Nanobody designs against a bacterial fructose phosphotransferase

The binder covers a mostly helical surface, edged by loops, on bacterial protein-N(pi)-phosphohistidine--D-fructose phosphotransferase. It is a 118-residue nanobody (VHH). All structures and outcomes below reflect how a structure prediction model sees the interface, and none is a laboratory measurement.

Target sequence: MKLVAVTACPTGIAHTYMAAEQLERVAKKMGLTIKVETQGAMGIENELKPEDIKEAASVILAVGIAVQKRERFEGKRIFEFSVQEAIKNAEGILQKVKEEIGG

Starting design: QVQLVESGGGMVQPGGSLRLSCAASGFTFRDYDMSWVRRAPGKGPEWVSTIEAEDGSKNYADSVKGRFTISRDNAKNTLYLQMNSLKPEDTALYYCAADNFRYKEAHWGQGTQVTVSS

A model of the two together, with the target as the first chain:
């Protein structure tokens, strides 16, 4: 199962990067493949390419502000969470998405 | 008027240690989450560590966990990064960053260079 995600918060520093790190770390422990784009103070980083989005089973938005380039995800299954949820409960997020896609 | 000034960078051999400092002024330091972000030659920025303002919780990127320790001294308005067991992969320009997402405010330093090579 391949997933893509975007993290973004109002300042684009601590919480944006912490959320991305937690999703990546926990996904690895769960045997999931994930690519996480950050939309932070230094711009868009690790940007999701069209092939990444096409191959993904779903999209996770872990955000506290509006996502840039959201139109890329038209037609994809989208799950939205707060950035705080991704920092503190990445396992719960990934488990919920896995169950809803796999089931 | 807001300033973040990093210091303590330098050249060290693999396995060595350095302690980075970041002196802050012009804002209420204790109210801000403080982070270290690094930029290696030819690469984009990489988050290293954060110490949260609210409860002092410390978070680390997997690549530095167990080797680096973030700390802060609110009385001195100073952020620290103790770097042990340094590897060539740790070579980068290290930036201090302060943010308070509730106020939507962020500040960056100019960086201090760390070079790990034989």
């Amino acid at each position: 199962m391949k997933l893509v995600a975007v993290t973004a918060c109002p300042t684009g520093i601590a919480h944006t990067y912490m959320a991305a790190e937690q999703l990546e770390r926990v996904a690895k422990k769960m045997g999931l493949t994930i690519k996480v784009e950050t939309q932070g103070a230094m711009g868009i980083e690790n940007e999701l390419k069209p092939e990444d989005i096409k191959e993904a089973a779903s999209v996770i938005l872990a955000v506290g502000i509006a996502v840039q380039k959201r139109e890329r995800f038209e037609g994809k299954r989208i799950f939205e969470f707060s950035v705080q949820e991704a920092i503190k409960n990445a396992e719960g997020i990934l488990q919920k998405v896995k169950e809803e896609i796999g089931g | 008027q807001v300033q973040l000034v990093e210091s303590g960078g330098g050249m060290v051999q693999p396995g060595g240690s350095l302690r980075l400092s970041c002196a802050a002024s012009g804002f209420t330091f204790r109210d801000y989450d403080m982070s270290w972000v690094r930029r290696a030659p030819g690469k984009g920025p990489e988050w290293v560590s954060t110490i949260e303002a609210e409860d002092g919780s410390k978070n680390y990127a997997d690549s530095v966990k167990g080797r680096f320790t973030i700390s802060r001294d609110n009385a001195k308005n100073t952020l620290y990064l103790q770097m042990n067991s340094l590897k060539p992969e740790d070579t980068a320009l290290y930036y201090c960053a302060a943010d308070n997402f509730r106020y939507k405010e962020a500040h960056w330093g100019q960086g201090t260079q760390v070079t790990v090579s034989s």

Numbering is sequential along each chain and follows no antibody scheme. At the start, the binder's CDR3 lies against target Pro10, Thr11, Ile13 and His15, and CDR2 meets target Met18. In the binder's framework, Trp47 rests on target Tyr17, Met18 and Glu21, Pro45 on target Met42, and Trp108 on target Ile13 and Met42. Each design applies one or more swaps to the best design so far and is compared with it.

(1) T50S+A98S+D99L alters CDR2 and CDR3. Binder Thr50 rests on target Met18, binder Ala98 has no steady partner, and binder Asp99 hydrogen-bonds to target Thr11 while lying against Thr11 and Ile13. The design comes out far behind the start in the prediction. It has no reliable placement on the target, and the three effects cannot be separated.

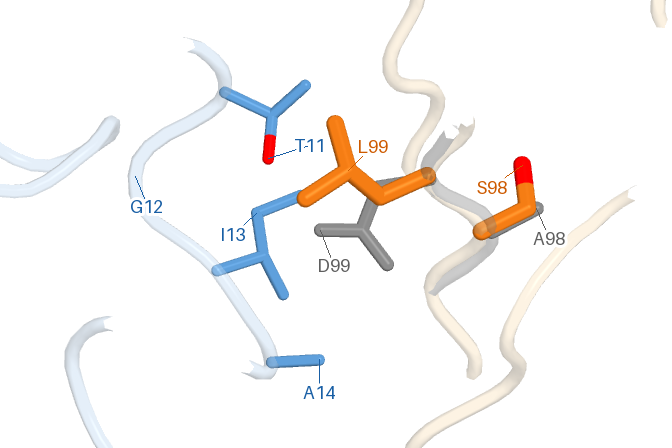
D99L and A98S are overlaid on the earlier pose near target Thr11, Ile13 and Ala14, with old side chains gray, new ones orange and target residues blue. The close-ups each come from a single predicted structure, whose polar contacts are dashed; the text counts only contacts that most of the models share.

(2) D99V changes only the CDR3 aspartate that bonds to target Thr11. The prediction puts this design far behind, with no dependable pose. Valine's side chain cannot hydrogen-bond, which suggests that the polar contact helps seat the loop.

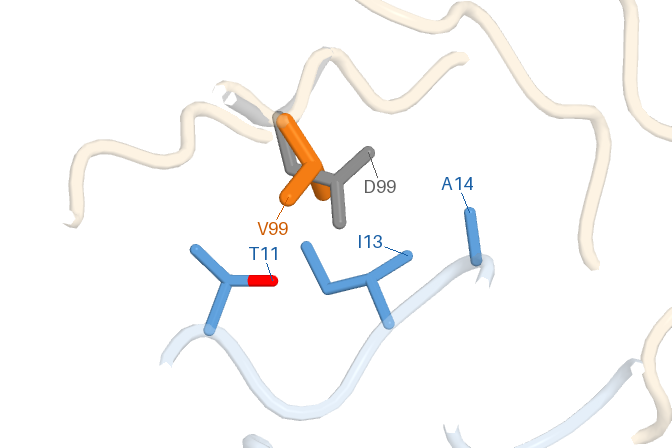
D99V is laid onto the earlier pose beside target Thr11, Ile13 and Ala14.

(3) S35I+D99E+F101H replaces binder Ser35 in CDR1, which grazes target Ile13 and Ala14, binder Asp99 at target Thr11, and binder Phe101 in CDR3, which lies on target Pro10 and His15. It comes out behind. The isoleucine meets target Ala14, and the histidine touches target Cys9 and hydrogen-bonds to target His15. The glutamate keeps the bond to target Thr11 but leaves Ile13, one possible cost among the three swaps.

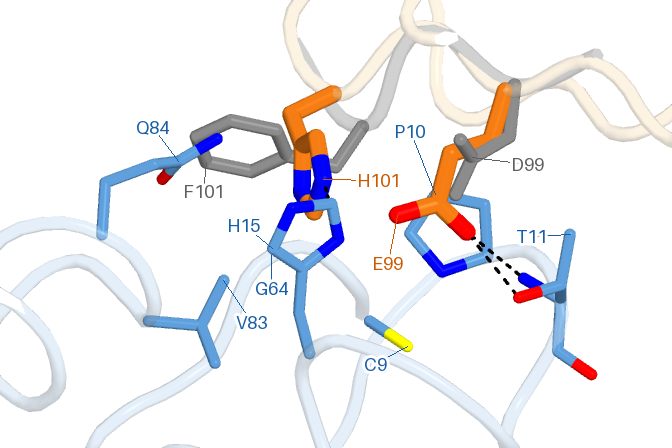
F101H and D99E appear near target Cys9, Pro10, Thr11 and His15, with the old binder laid onto the new pose.

(4) S35W+T50L+D99N changes the serine at the edge of target Ile13 and Ala14, the threonine on target Met18 and the aspartate bonded to target Thr11. This design falls far behind, and its position on the target is uncertain. Added bulk at binder positions 35 and 50 or lost charge at 99 could be responsible.

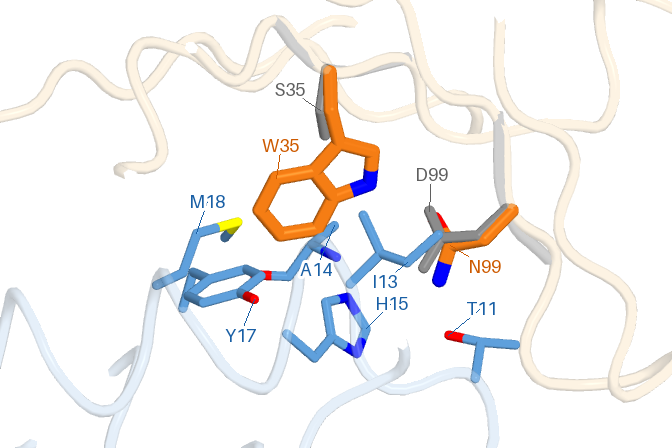
D99N and S35W are overlaid on the earlier pose near target Thr11, Ile13, Ala14 and Met18.

(5) D99T puts threonine in place of the aspartate that contacts target Thr11 and Ile13. The result lies far behind in the prediction. No trustworthy pose emerges, so a hydroxyl on a branched side chain appears to be a poor substitute for the carboxylate.

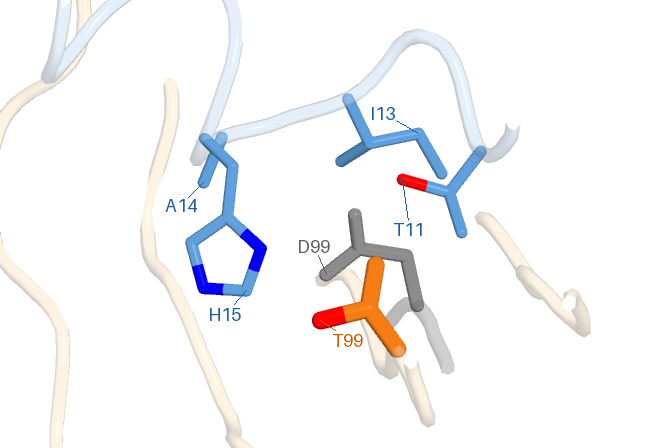
D99T is shown with target Thr11, Ile13, Ala14 and His15.

(6) D99S shortens the same residue, the hydrogen-bond partner of target Thr11. The design comes out behind. Serine still touches target Thr11 but loses the bond and the Ile13 contact. Its small size may let the loop stay in place without supplying aspartate's interactions.

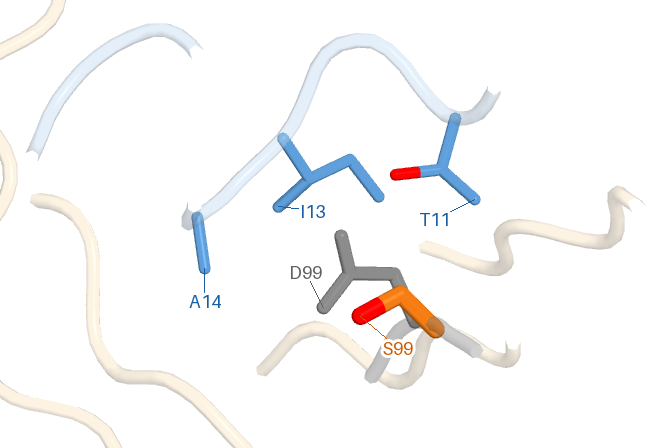
D99S is shown beside target Thr11, Ile13 and Ala14.

(7) A97L+N100Y+E105Q alters lightly engaged CDR3 residues: binder Ala97 brushes target Ile13, and binder Asn100 and Glu105 brush target Thr11. The prediction places it far behind, without a settled pose. The larger leucine or tyrosine may crowd the loop, though no swap is isolated.

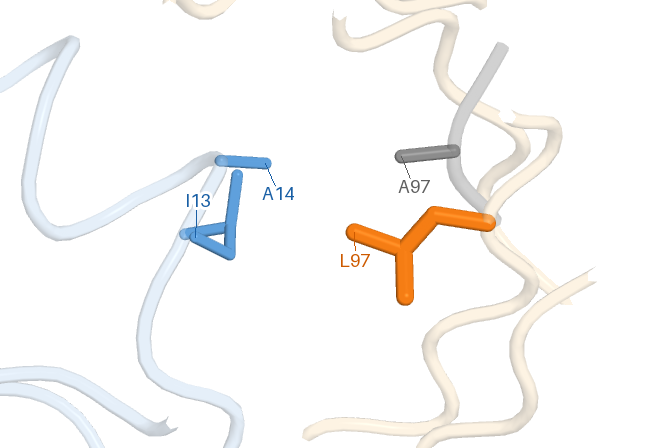
A97L is drawn with target Ile13 and Ala14.

(8) D99R+N100Y+F101E rewrites consecutive CDR3 residues that together touch target Pro10, Thr11, Ile13 and His15. It comes out far behind and cannot be placed reliably. Reversing the charge at binder position 99 and trading a packed ring for an acid at 101 are both plausible causes.

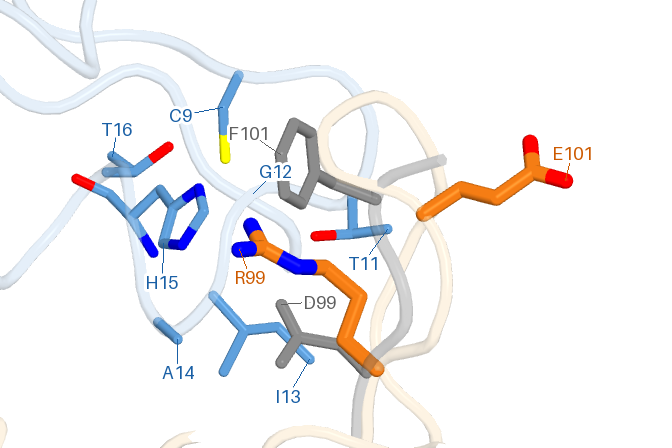
D99R and F101E are laid onto the earlier pose near target Cys9, Thr11, Ile13 and His15.

(9) E52H swaps a CDR2 glutamate that only skims target His15 and Met18. This design lands behind the start. Histidine keeps just a faint contact with target Met18, and so small a change does not explain the result.

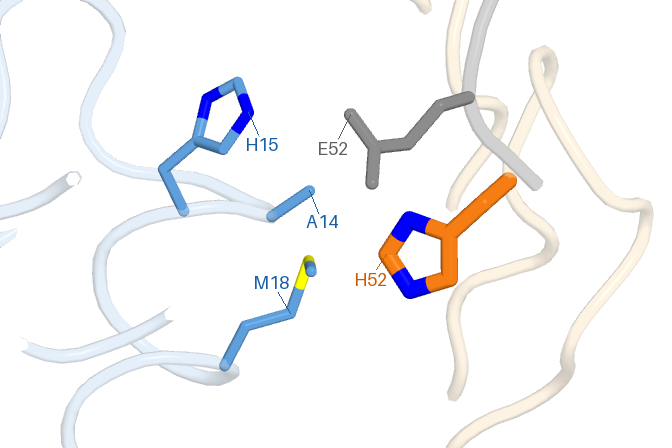
E52H is shown with target Ala14, His15 and Met18.

(10) D99L, this time alone, replaces the aspartate at target Thr11 and Ile13. In the prediction it ends far behind, lacking a reliable pose. This swap is therefore enough to produce a setback like that of design 1, probably because leucine brings nonpolar bulk to a hydrogen-bonding site.

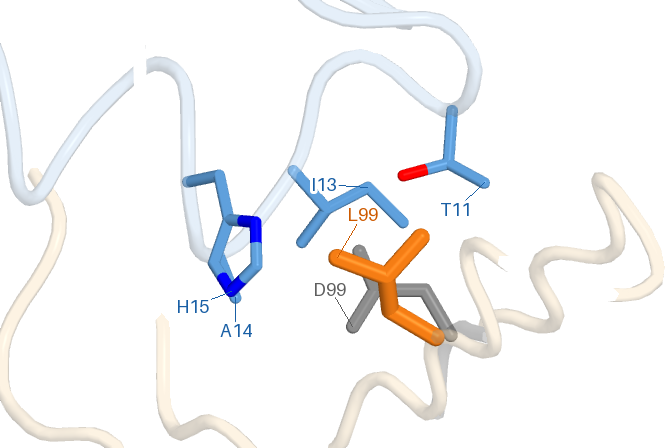
D99L is overlaid on the earlier pose beside target Thr11, Ile13, Ala14 and His15.

(11) T50S+A97V+Y103R changes binder Thr50 on target Met18, binder Ala97 at the fringe of target Ile13, and binder Tyr103, a CDR3 residue with no steady contact. It comes out far ahead in the prediction and becomes the best design so far, so all three swaps carry forward. The serine touches target Ala14 as well as Met18, the valine settles against target Ile13, and the arginine finds no steady partner. Elsewhere, binder Asp33 reaches target Ala14, and binder Glu52 and Asp55 form salt bridges with target Lys88. Trimming one side chain and modestly enlarging another may seat the binder more closely, but the credit belongs to the set.

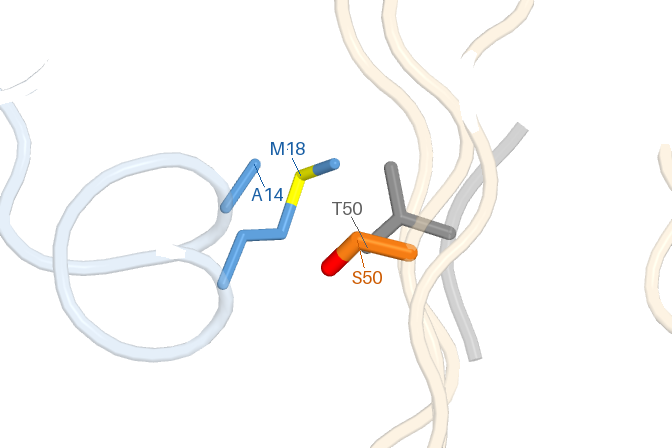
T50S is shown with target Ala14 and Met18.

(12) N59D+F101M+E105D replaces binder Asn59 in CDR2, which lies on target Met18 and hydrogen-bonds to target Glu21, along with the ring on target Pro10 and His15 and the glutamate grazing target Thr11. The design drops far behind design 11, with no dependable pose. Repulsion between binder Asp59 and target Glu21 is one possible reason, and loss of the ring is another.

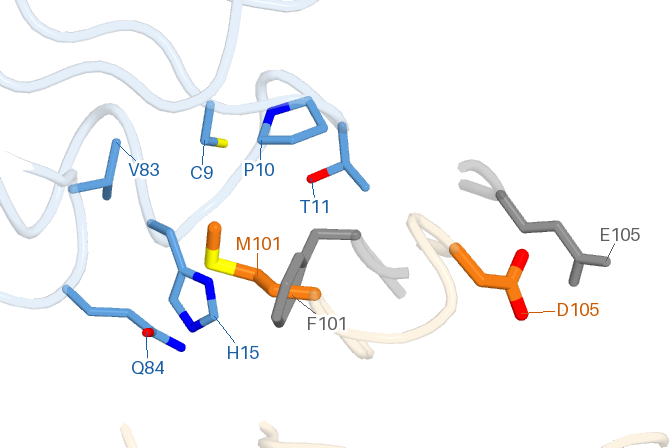
F101M and E105D are drawn near target Pro10, Thr11, His15 and Gln84.

(13) D99E lengthens the aspartate, which now hydrogen-bonds to the backbone of target Ala14 in addition to its Thr11 and Ile13 contacts. It comes out far behind. Glutamate keeps both hydrogen bonds but leaves target Ile13. Binder Asp33 and Ser50 also lose target Ala14, and binder Asn59 loses its bond to target Glu21. Since the charge is unchanged, the extra methylene probably displaces the surrounding interface.

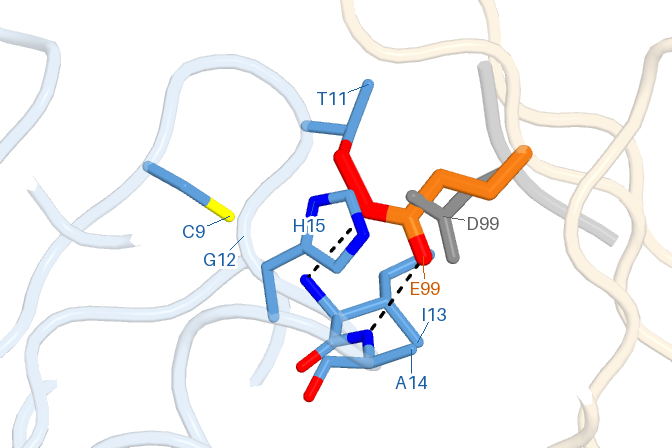
D99E is shown with target Thr11, Ile13, Ala14 and His15.

(14) D55W+N100S+K104Q alters the CDR2 aspartate paired with target Lys88, the asparagine brushing target Thr11 and the CDR3 lysine on target Pro10. The prediction leaves it behind. The serine and glutamine keep their predecessors' contacts, the tryptophan lies against target Lys88, and binder Phe101 gains target Val83. However, neither binder position 52 nor 55 now forms a salt bridge with that lysine, which may outweigh the new packing.

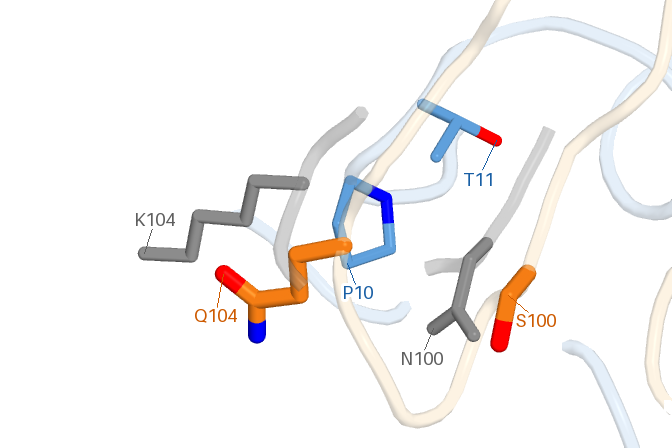
K104Q and N100S appear beside target Pro10 and Thr11.

(15) F101L exchanges the ring on target Pro10 and His15 for an aliphatic side chain. This design comes out behind. Leucine retains both partners and adds target Cys9 and Thr11, yet target Ala14 loses its contact with binder Asp33 and its backbone bond to binder Asp99. The ring may hold its neighbours in register, which touching more residues does not replace.

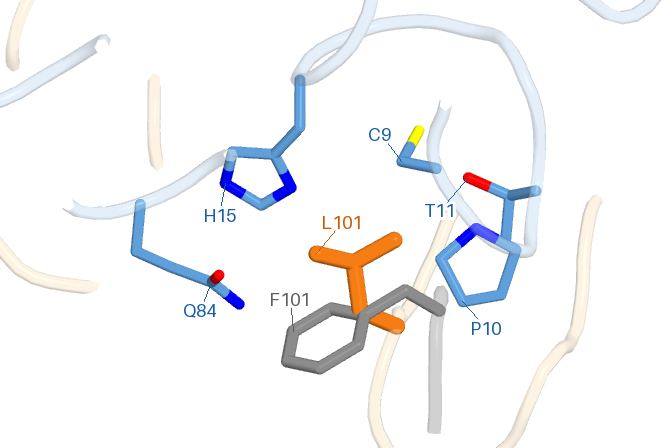
F101L is shown with target Cys9, Pro10, Thr11 and His15.

(16) E52D+D99E+F101L changes the glutamate bridging to target Lys88, the aspartate bonded to target Thr11 and Ala14, and the ring on target Pro10 and His15. It falls far behind in the prediction. Binder Asp52 scarcely reaches target Lys88, binder Glu99 bonds to target Thr11 and His15, and binder Leu101 shifts to target Val83. Binder Asp33 moves to target His15 and binder Ala106 meets target Thr11, while contacts with target Ala14 and the bond to Glu21 disappear. These conservative swaps together seem to shift the whole fit.

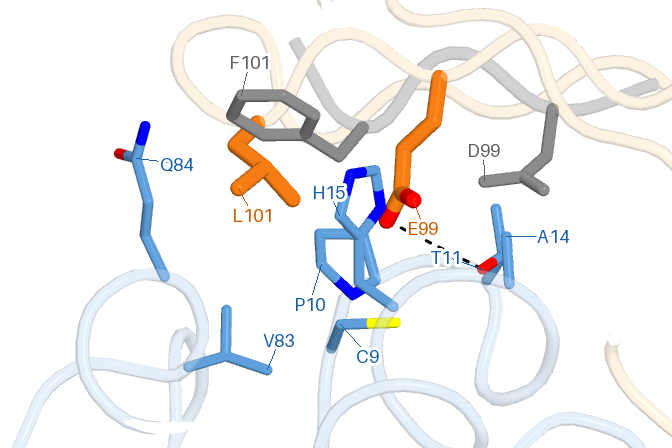
D99E and F101L are drawn with target Thr11, Ala14, His15 and Val83.

(17) S50N+E52F+K104Q replaces the serine on target Ala14 and Met18, the glutamate paired with target Lys88 and the lysine on target Pro10. The design comes out far behind, and no reliable pose is found. The larger asparagine and phenylalanine may crowd CDR2 against the target, although neither is tested alone.

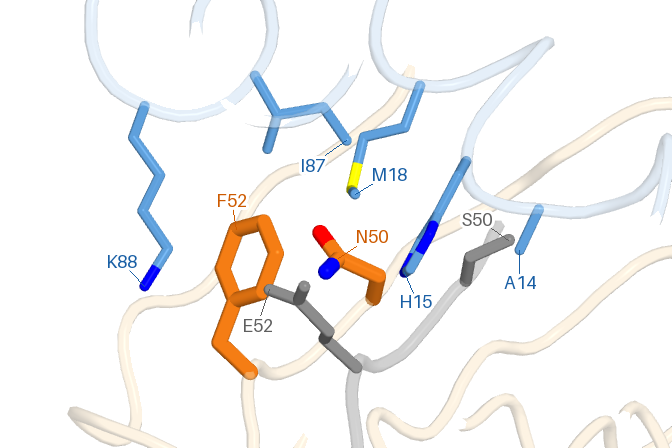
E52F and S50N appear near target Ala14, Met18, Ile87 and Lys88.

(18) E52L alone replaces the CDR2 glutamate that forms a salt bridge with target Lys88. It comes out ahead of design 11 in the prediction, and the swap is kept. Leucine lies against target Met18 and Ile87. Binder Glu54 takes over the bridge to target Lys88 as binder Asp55 releases it, and binder Asn59 loses its bond to target Glu21. A medium-sized nonpolar side chain likely suits this hydrophobic patch while a nearby acid serves the lysine.

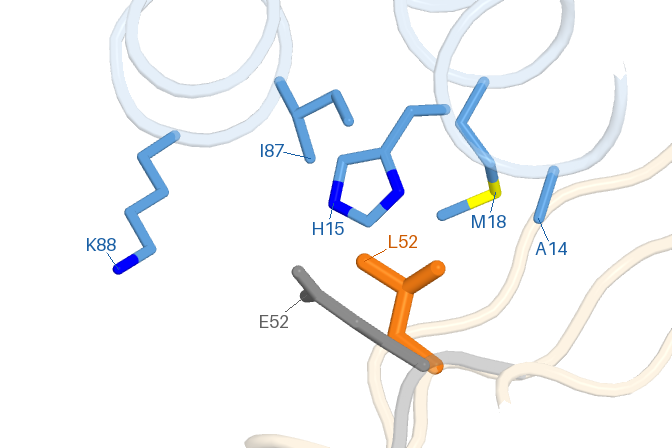
E52L is shown with target Ala14, Met18, Ile87 and Lys88.

Design 18 is the best overall. It carries T50S+E52L+A97V+Y103R and comes out far ahead of the start, with a confidently predicted interface.

Final design: QVQLVESGGGMVQPGGSLRLSCAASGFTFRDYDMSWVRRAPGKGPEWVSSILAEDGSKNYADSVKGRFTISRDNAKNTLYLQMNSLKPEDTALYYCVADNFRRKEAHWGQGTQVTVSS

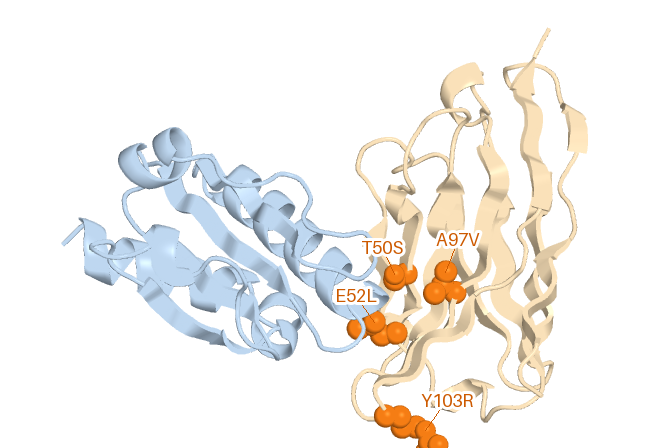
The whole final complex is shown with the target pale blue, the binder pale orange and the side chains that differ from the start as orange spheres.

The predictions favor, most clearly, aspartate at binder position 99, where a short carboxylate bonds to target Thr11 and the Ala14 backbone. Every design that replaces it falls behind, even with glutamate. They also prefer phenylalanine to leucine at 101, against target Pro10, His15 and Gln84, and favor leucine at 52, against target Met18 and Ile87, with a CDR2 acid available for target Lys88. Small serine at 50 and compact valine at 97 suit target Ala14, Met18 and Ile13, although their advantage is seen only jointly and alongside Y103R.

Around this core, the favored binder keeps its hydrophobic framework contacts, which no swap tests: Val37 and Pro45 on target Met42, Trp47 on target Tyr17 and Glu21, and Trp108 on target Ile13. The predictions disfavor changes of length or charge at binder position 99 and swaps that pull the binder away from target Ala14. Less certainly, because the evidence comes from combined swaps, they also disfavor larger side chains at 35 and 50, leucine at 97, and an acid at 59 facing target Glu21.